# Nanobody mutations against a Winogradskyella protein

The target is the T9SS type A sorting domain-containing protein from a Winogradskyella species, possibly a single domain of it.

Target sequence: FEIVFQNNTLSTDDEIIQDNGLSIVELTDGNVQFTIKNSNLTIDTVTIFDLQGRLIYDLDGDNSIEIYNLSNLGTSAYIAKVLLSNGQTVTQKSIKK

Starting nanobody, numbered sequentially like the target: QVQLVQSGGGLVQAGGSLRLSCAASVRLKIPIFMGWYRQAPGKQRELVADIAGSGTTNYADSGKGRFTISRDNAKNTVYLQMNRLKPEDTAVYYCHAVVLLLGLYEAWGQGTQVTVSS

A model of the two together, with the target as the first chain:
């Protein structure tokens, strides 16, 4: 069913799609584990921003599970943008520490 | 509320160029990300390029070296310059924005067809 996004012009606010199965878990050592639950997908990049959109980390991946040292964020909220092997992205807000 | 209005697109011969534009209307806050995705028939929508408010760019491999994303913060507009187009670039191209309000919200433009004939 094609949609209303014809020519003109409107968009709506939406929530982040959950179906790609991204889990972000801070481990006890301060490292952060990113997991894509669909094992057919891998993480190409993880980009970490502050809440003003300033880049903090630009990280490469190659697997469905990646662990990164993000301890230099301190205690703060951040935005993770994850590019997947199928070209889709998942963006999540998370909290360090 | 975020509204995204796209312009550009169309039919072009292989080797040609197109420029896509997308203007965002956002009160009080500039989108933290703006960018372009595309969807070819029978395929999932995939990233083409995006740009953060800080100016940090990210390009999918398929257009790297041929496509350039840029952003005019005064006009709240993102542009995609596509050069050396190939038939495999044929798709509907969608503008995308992410805004942080209470949570993360995303918005999509209406889509524009890009067709590259051989």
């Amino acid at each position: 069913f094609e949609i209303v996004f014809q020519n003109n012009t409107l968009s709506t606010d939406d929530e982040i799609i959950q179906d790609n199965g991204l889990s972000i878990v801070e481990l006890t050592d301060g490292n952060v584990q990113f997991t894509i639950k669909n094992s057919n997908l891998t993480i190409d990049t993880v980009t970490i921003f502050d809440l003003q959109g300033r880049l903090i980390y630009d990280l490469d991946g190659d697997n469905s599970i990646e662990i990164y040292n993000l301890s230099n964020l301190g205690t703060s909220a951040y935005i993770a943008k994850v590019l997947l092997s199928n070209g889709q992205t998942v963006t999540q807000k998370s909290i360090k520490k | 509320q975020v509204q995204l209005v796209q312009s550009g697109g169309g039919l072009v011969q292989a080797g040609g160029s197109l420029r896509l534009s997308c203007a965002a209307s956002v009160r009080l806050k500039i989108p933290i990300f703006m960018g372009w995705y595309r969807q070819a028939p029978g395929k999932q929508r995939e990233l083409v390029a995006d740009i953060a408010g800080s100016g940090t760019t990210n390009y999918a491999d398929s257009g790297k070296g041929r496509f350039t994303i840029s952003r005019d913060n005064a006009k709240n507009t993102v542009y995609l310059q596509m050069n050396r187009l190939k038939p495999e670039d044929t798709a509907v191209y969608y503008c995308h924005a992410v805004v942080l309000l209470l949570g993360l919200y995303e918005a999509w433009g209406q889509g524009t067809q890009v067709t590259v004939s051989s």

All the structures and effects we discuss are model predictions, and none has been checked by experiment.

## 1. Variant L100D

We begin in the binder's CDR3 with L100D, and the predicted effect is strongly negative. In the parent sequence, the best design so far, L100 rests against the target's L51. The variant yields no reliable complex. Aspartate is shorter and charged, so in this version of the loop it may give up a hydrophobic contact without finding a replacement.

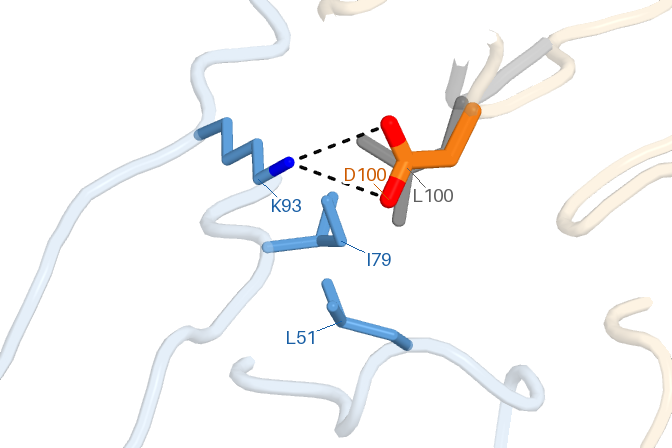
L100D near target L51, I79 and K93, with the old side chain in gray, the new one in orange and target residues in blue. Each close-up shows one of several predicted models, with close polar atoms joined by dashes; a bond that most other predictions lack is treated as absent in the text.

## 2. Variant T56V, V98E, L100D

Combining T56V in CDR2 with V98E and L100D in CDR3 is predicted to be highly damaging. In the parent, T56 touches target L55 and L100 touches target L51, while V98 has no consistent partner. The model cannot place this variant with confidence. L100D does that on its own, so we learn little about the other mutations.

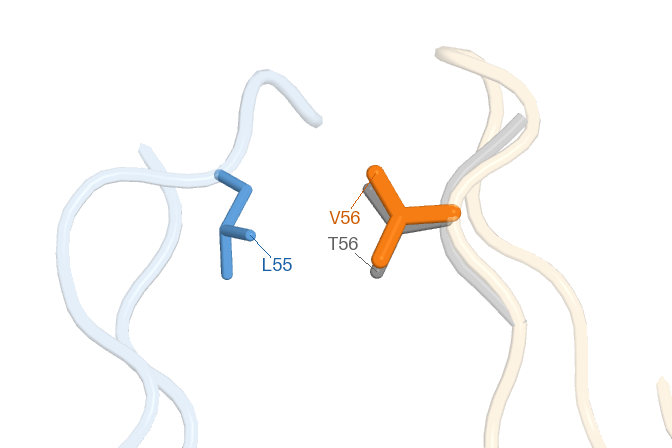
T56V beside target L55, with the variant superimposed on the parent's pose.

## 3. Variant A52S

The CDR2 mutation A52S is predicted to be tolerated, with binding about unchanged. Alanine sits against the target's F49. Serine only grazes F49 and target G53, and the nanobody shifts position. The added hydroxyl finds no steady hydrogen bond here, and we keep the starting sequence.

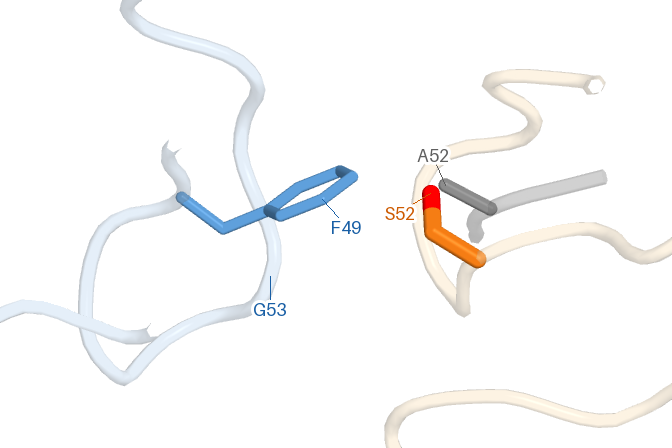
A52S with target F49 and G53.

## 4. Variant G53V, S54A, T56V

Now we change CDR2 with G53V, S54A and T56V, and predicted binding is much stronger. Binder position 53, previously without a steady contact, brushes target Q52 and G53. A54 gives up serine's hydrogen bond to the target G53 backbone but stays against target R54. V56 keeps the contact with target L55 and adds target F49, as the pose shifts.

Valine is threonine with a methyl in place of the hydroxyl, which plausibly suits these nonpolar neighbors. Still, we cannot divide the credit among the mutations. All three go into the new parent sequence.

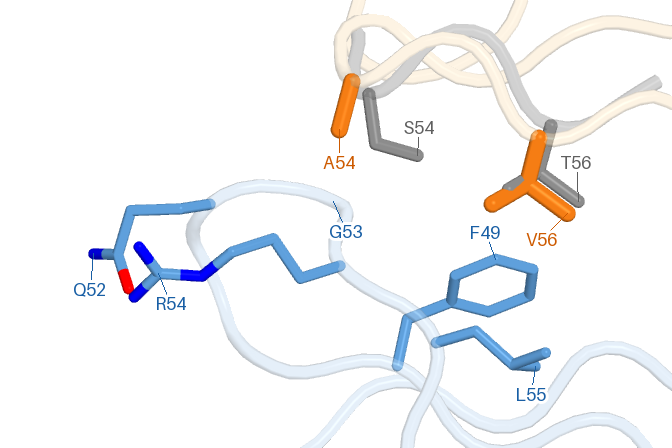
S54A and T56V with target F49, Q52, G53, R54 and L55.

## 5. Variant I32A, Y105I, A107K

I32A in CDR1, together with Y105I and A107K in CDR3, is computed to be very unfavorable. In the parent, I32 lies against target G53 and I79, Y105 lies against target L10 and E15, and A107 just reaches target D13. No dependable pose remains. Shrinking the side chains at 32 and 105 may remove useful packing, and a lysine near the acidic D13 does not rescue the combination.

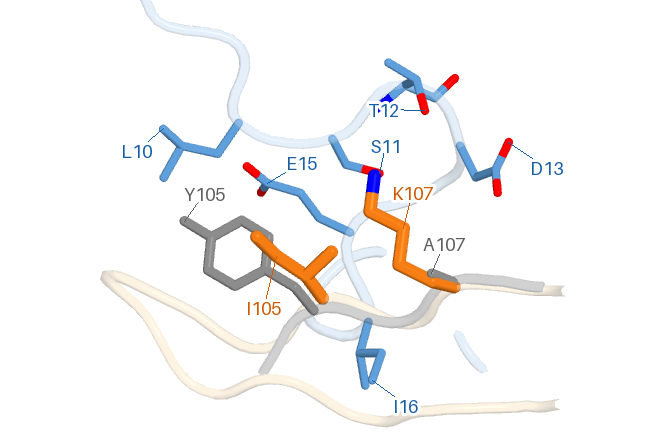
Y105I and A107K overlaid on the parent's pose, near target L10, D13, E15 and I16.

## 6. Variant A52S

We return to A52S, now in the remodeled CDR2, and it is predicted to improve binding. Where alanine touched only target F49, serine packs against F49 and target G53 and forms a hydrogen bond to the G53 backbone. The pose adjusts, bringing binder I32 onto target L51 and binder A54 onto target G53.

Why does the same mutation behave differently? Perhaps the neighboring changes position the hydroxyl to reach the backbone that S54 once bonded to. We carry S52 forward.

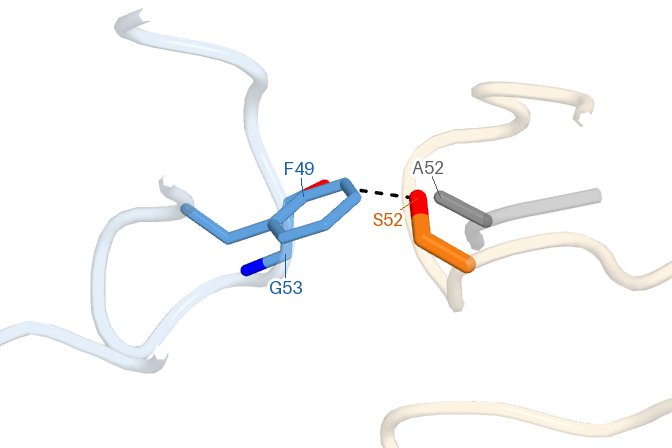
A52S in the remodeled CDR2, next to target F49 and G53.

## 7. Variant L100D, L104M, E106K

With L100D, L104M and E106K in CDR3, predicted binding is far weaker. Consider what these positions do in the parent. L100 contacts target L51, and L104 nestles among target I17, I79, T91, Q92 and K93. The backbones of L104 and E106 also form hydrogen bonds with those of target I17 and E15, respectively, and E106 leans on I17.

The variant has no trustworthy pose. A more flexible methionine or the charge reversal could disturb this arrangement, but L100D may be enough to explain the loss.

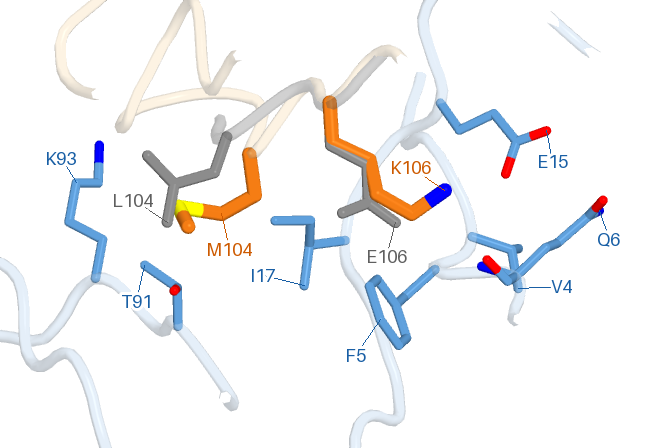
L104M and E106K superimposed on the parent's pose, with target E15, I17, T91 and K93.

## 8. Variant S52H

Back in CDR2, S52H is predicted to impair binding severely. Serine fits against target F49 and G53 and bonds to the G53 backbone, whereas with histidine the model finds no convincing complex. Since both alanine and serine are accommodated, the likely problem is that the imidazole ring is too large. The parent keeps S52.

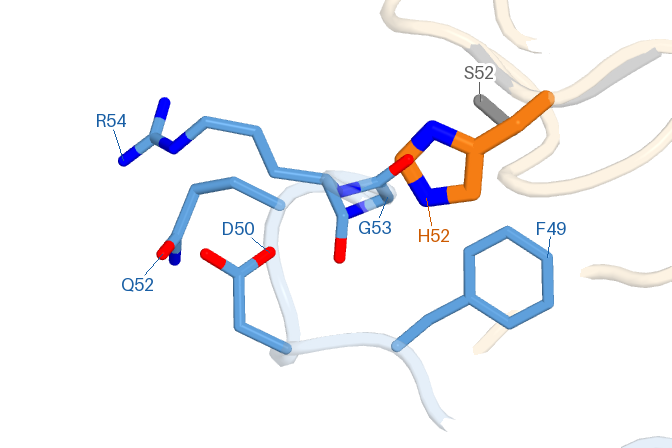
S52H overlaid on the parent's pose, near target F49, D50, Q52, G53 and R54.

## 9. Variant L100Q

For L100Q in CDR3, the predicted effect is negative. The leucine's contact with target L51 disappears, and glutamine only skims target I79 and K93. A neutral amide cannot form a salt bridge with that lysine, so the variant seems to lose hydrophobic packing and gain little in return.

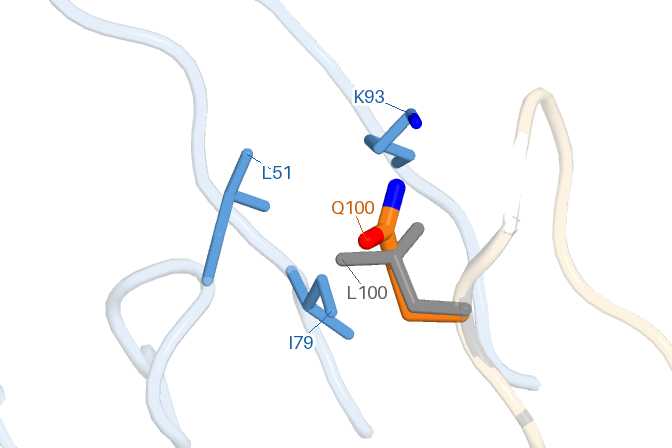
L100Q with target L51, I79 and K93.

## 10. Variant L100E, L104P, Y105F

The CDR3 set L100E, L104P and Y105F is predicted to be very damaging. In the parent, L100 meets target L51, L104 pairs backbone to backbone with target I17, and Y105 lies along target F1, I3, E15 and I16. The variant cannot be placed reliably. Proline is a natural suspect, because it has no backbone NH to donate and restricts the chain's shape, but this variant does not isolate it.

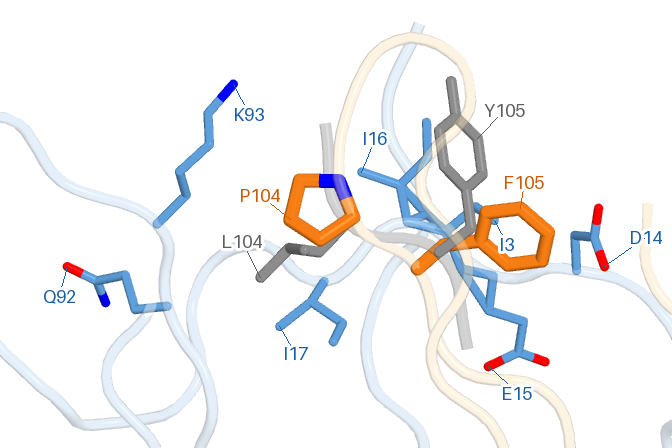
L104P and Y105F superimposed on the parent's pose, with target I3, E15, I16, I17, Q92 and K93.

## 11. Variant A54T

The CDR2 mutation A54T is computed to be unfavorable. Threonine retains alanine's contacts with target G53 and R54 and even adds a hydrogen bond to the G53 backbone. However, the pose moves, so binder I32 leaves target L51 and binder S52 no longer packs against target G53. The branched side chain probably costs more in the surrounding fit than its hydrogen bond earns, and alanine stays.

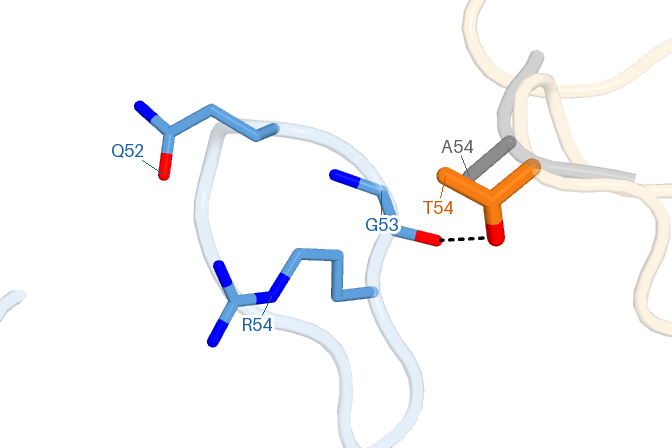
A54T beside target Q52, G53 and R54.

## 12. Variant Y105F

On its own, Y105F in CDR3 is predicted to be tolerated, with no clear gain or loss. Phenylalanine stays against target E15 and I16 but drops tyrosine's contacts with target F1 and I3. This suggests that the hydroxyl and those outer contacts matter little. The parent sequence keeps its tyrosine.

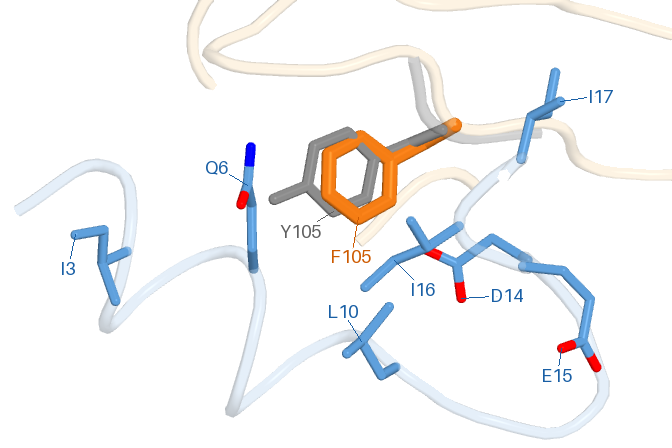
Y105F with target I3, D14, E15, I16 and I17.

## 13. Variant F33K, S52T, Y105F

When Y105F is joined by F33K in CDR1 and S52T in CDR2, the predicted effect is sharply negative. The parent's F33 packs against target F49, I79 and K81, and S52 sits close to target F49 and G53. No credible complex emerges for the variant.

Y105F was neutral alone, which points toward the other mutations. Lysine would put a positive charge on a largely hydrophobic patch beside target K81, and threonine may crowd position 52. We cannot separate these explanations.

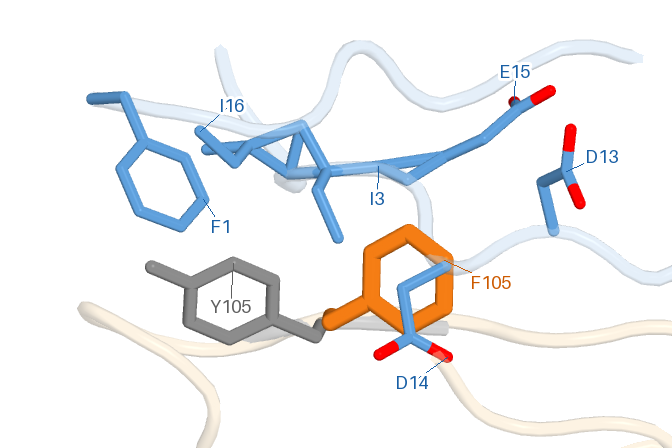
Y105F overlaid on the parent's pose, near target F1, I3, E15 and I16.

## 14. Variant F33M, V56H, E106N

Next come F33M, V56H and E106N, one in each CDR, and together they are predicted to impair binding greatly. M33 keeps target F49 but loses I79 and K81. H56 touches target F49 and L55, as valine did. N106 loses the backbone pairing with target E15 and the contact with I17, and merely brushes target F5.

In the shifted pose, binder L102 loses its backbone hydrogen bond to target K93, and binder L104 separates from target I17. New contacts, including a hydrogen bond from binder Q44 to target Q88, do not compensate. The reduced packing at 33 and the loosened CDR3 are both plausible causes.

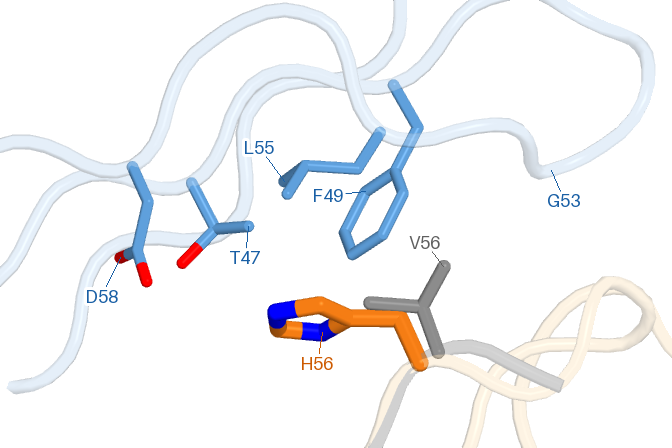
V56H with target T47, F49, G53, L55 and D58.

## 15. Variant N58T, L100D, L102G

The combination of N58T in CDR2 with L100D and L102G in CDR3 is predicted to be advantageous. Position 58 has no steady target contact before or after. D100 leaves target L51 and instead lies against target K93, forming a salt bridge. G102 preserves the backbone hydrogen bond to K93, and binder A107 gains contact with target D14.

Every earlier variant containing L100D fared much worse than its parent. Glycine at 102 may give the loop the freedom to bring aspartate to the lysine, although we cannot exclude a role for N58T or the earlier CDR2 changes. All three mutations enter the parent sequence.

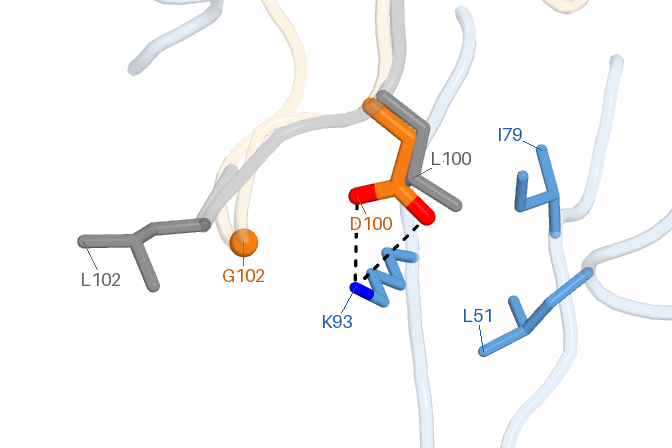
L100D and L102G with target L51, I79 and K93.

## 16. Variant L104Q

With L104Q in CDR3, predicted binding is much weaker. Leucine packs among target I17, I79, T91, Q92 and K93. Glutamine loses I17, including the backbone pairing, and only grazes the others, along with target Q6 and N8. As the pose shifts, binder V2 loses its backbone hydrogen bond to target D14, and binder I32 leaves target L51 and G53. A polar amide appears to be a poor substitute for leucine between the target's isoleucines, so L104 stays.

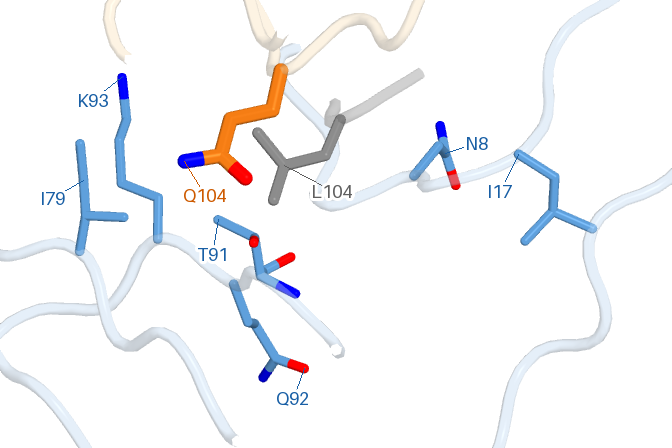
L104Q with target N8, I17, I79, T91, Q92 and K93.

## What this target wants from a binder

The best design overall is variant 15, which carries A52S, G53V, S54A, T56V, N58T, L100D and L102G. Its modeled interface is confident, and its predicted binding is much stronger than that of the starting nanobody.

Final sequence: QVQLVQSGGGLVQAGGSLRLSCAASVRLKIPIFMGWYRQAPGKQRELVADISVAGVTTYADSGKGRFTISRDNAKNTVYLQMNRLKPEDTAVYYCHAVVDLGGLYEAWGQGTQVTVSS

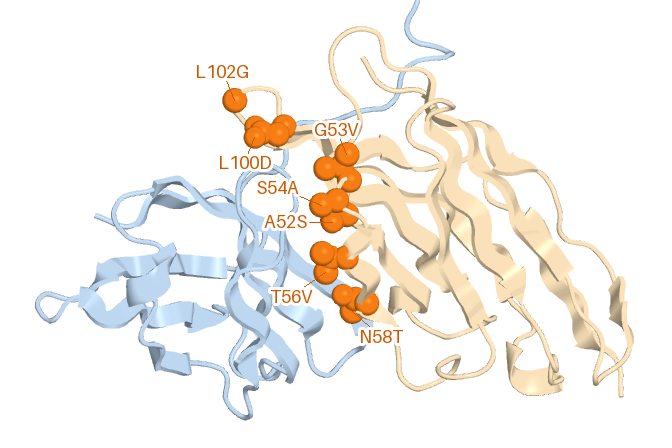
The whole final complex, with the target in pale blue, the binder in pale orange and side chains that differ from the start as orange spheres.

The predictions favor hydrophobic side chains over the target's strand residues F49 and I79, supplied by binder I32, F33 and L104. The evidence is most direct for L104, since the others change only in combinations. Along the target loop from G53 to L55, they favor a compact CDR2, with serine at 52 bonding to the backbone, alanine at 54, and valines at 53 and 56.

In CDR3, the preferred design pairs the backbones of L104 and E106 with target I17 and E15, and either tyrosine or phenylalanine serves at 105. Aspartate at 100 is favored opposite target K93, but only in the variant that also has G102 and T58. Binder D50 makes a salt bridge to target K81, and framework residues Y37, Q44 and L47 form hydrogen bonds to target T89, N86 and G87, though no variant tests these positions.

The predictions argue against a bulky residue at 52, threonine at 54, glutamine at 104, and replacing L100 alone with aspartate or glutamine. Across these variants, they favor a new polar contact when the surrounding packing is preserved.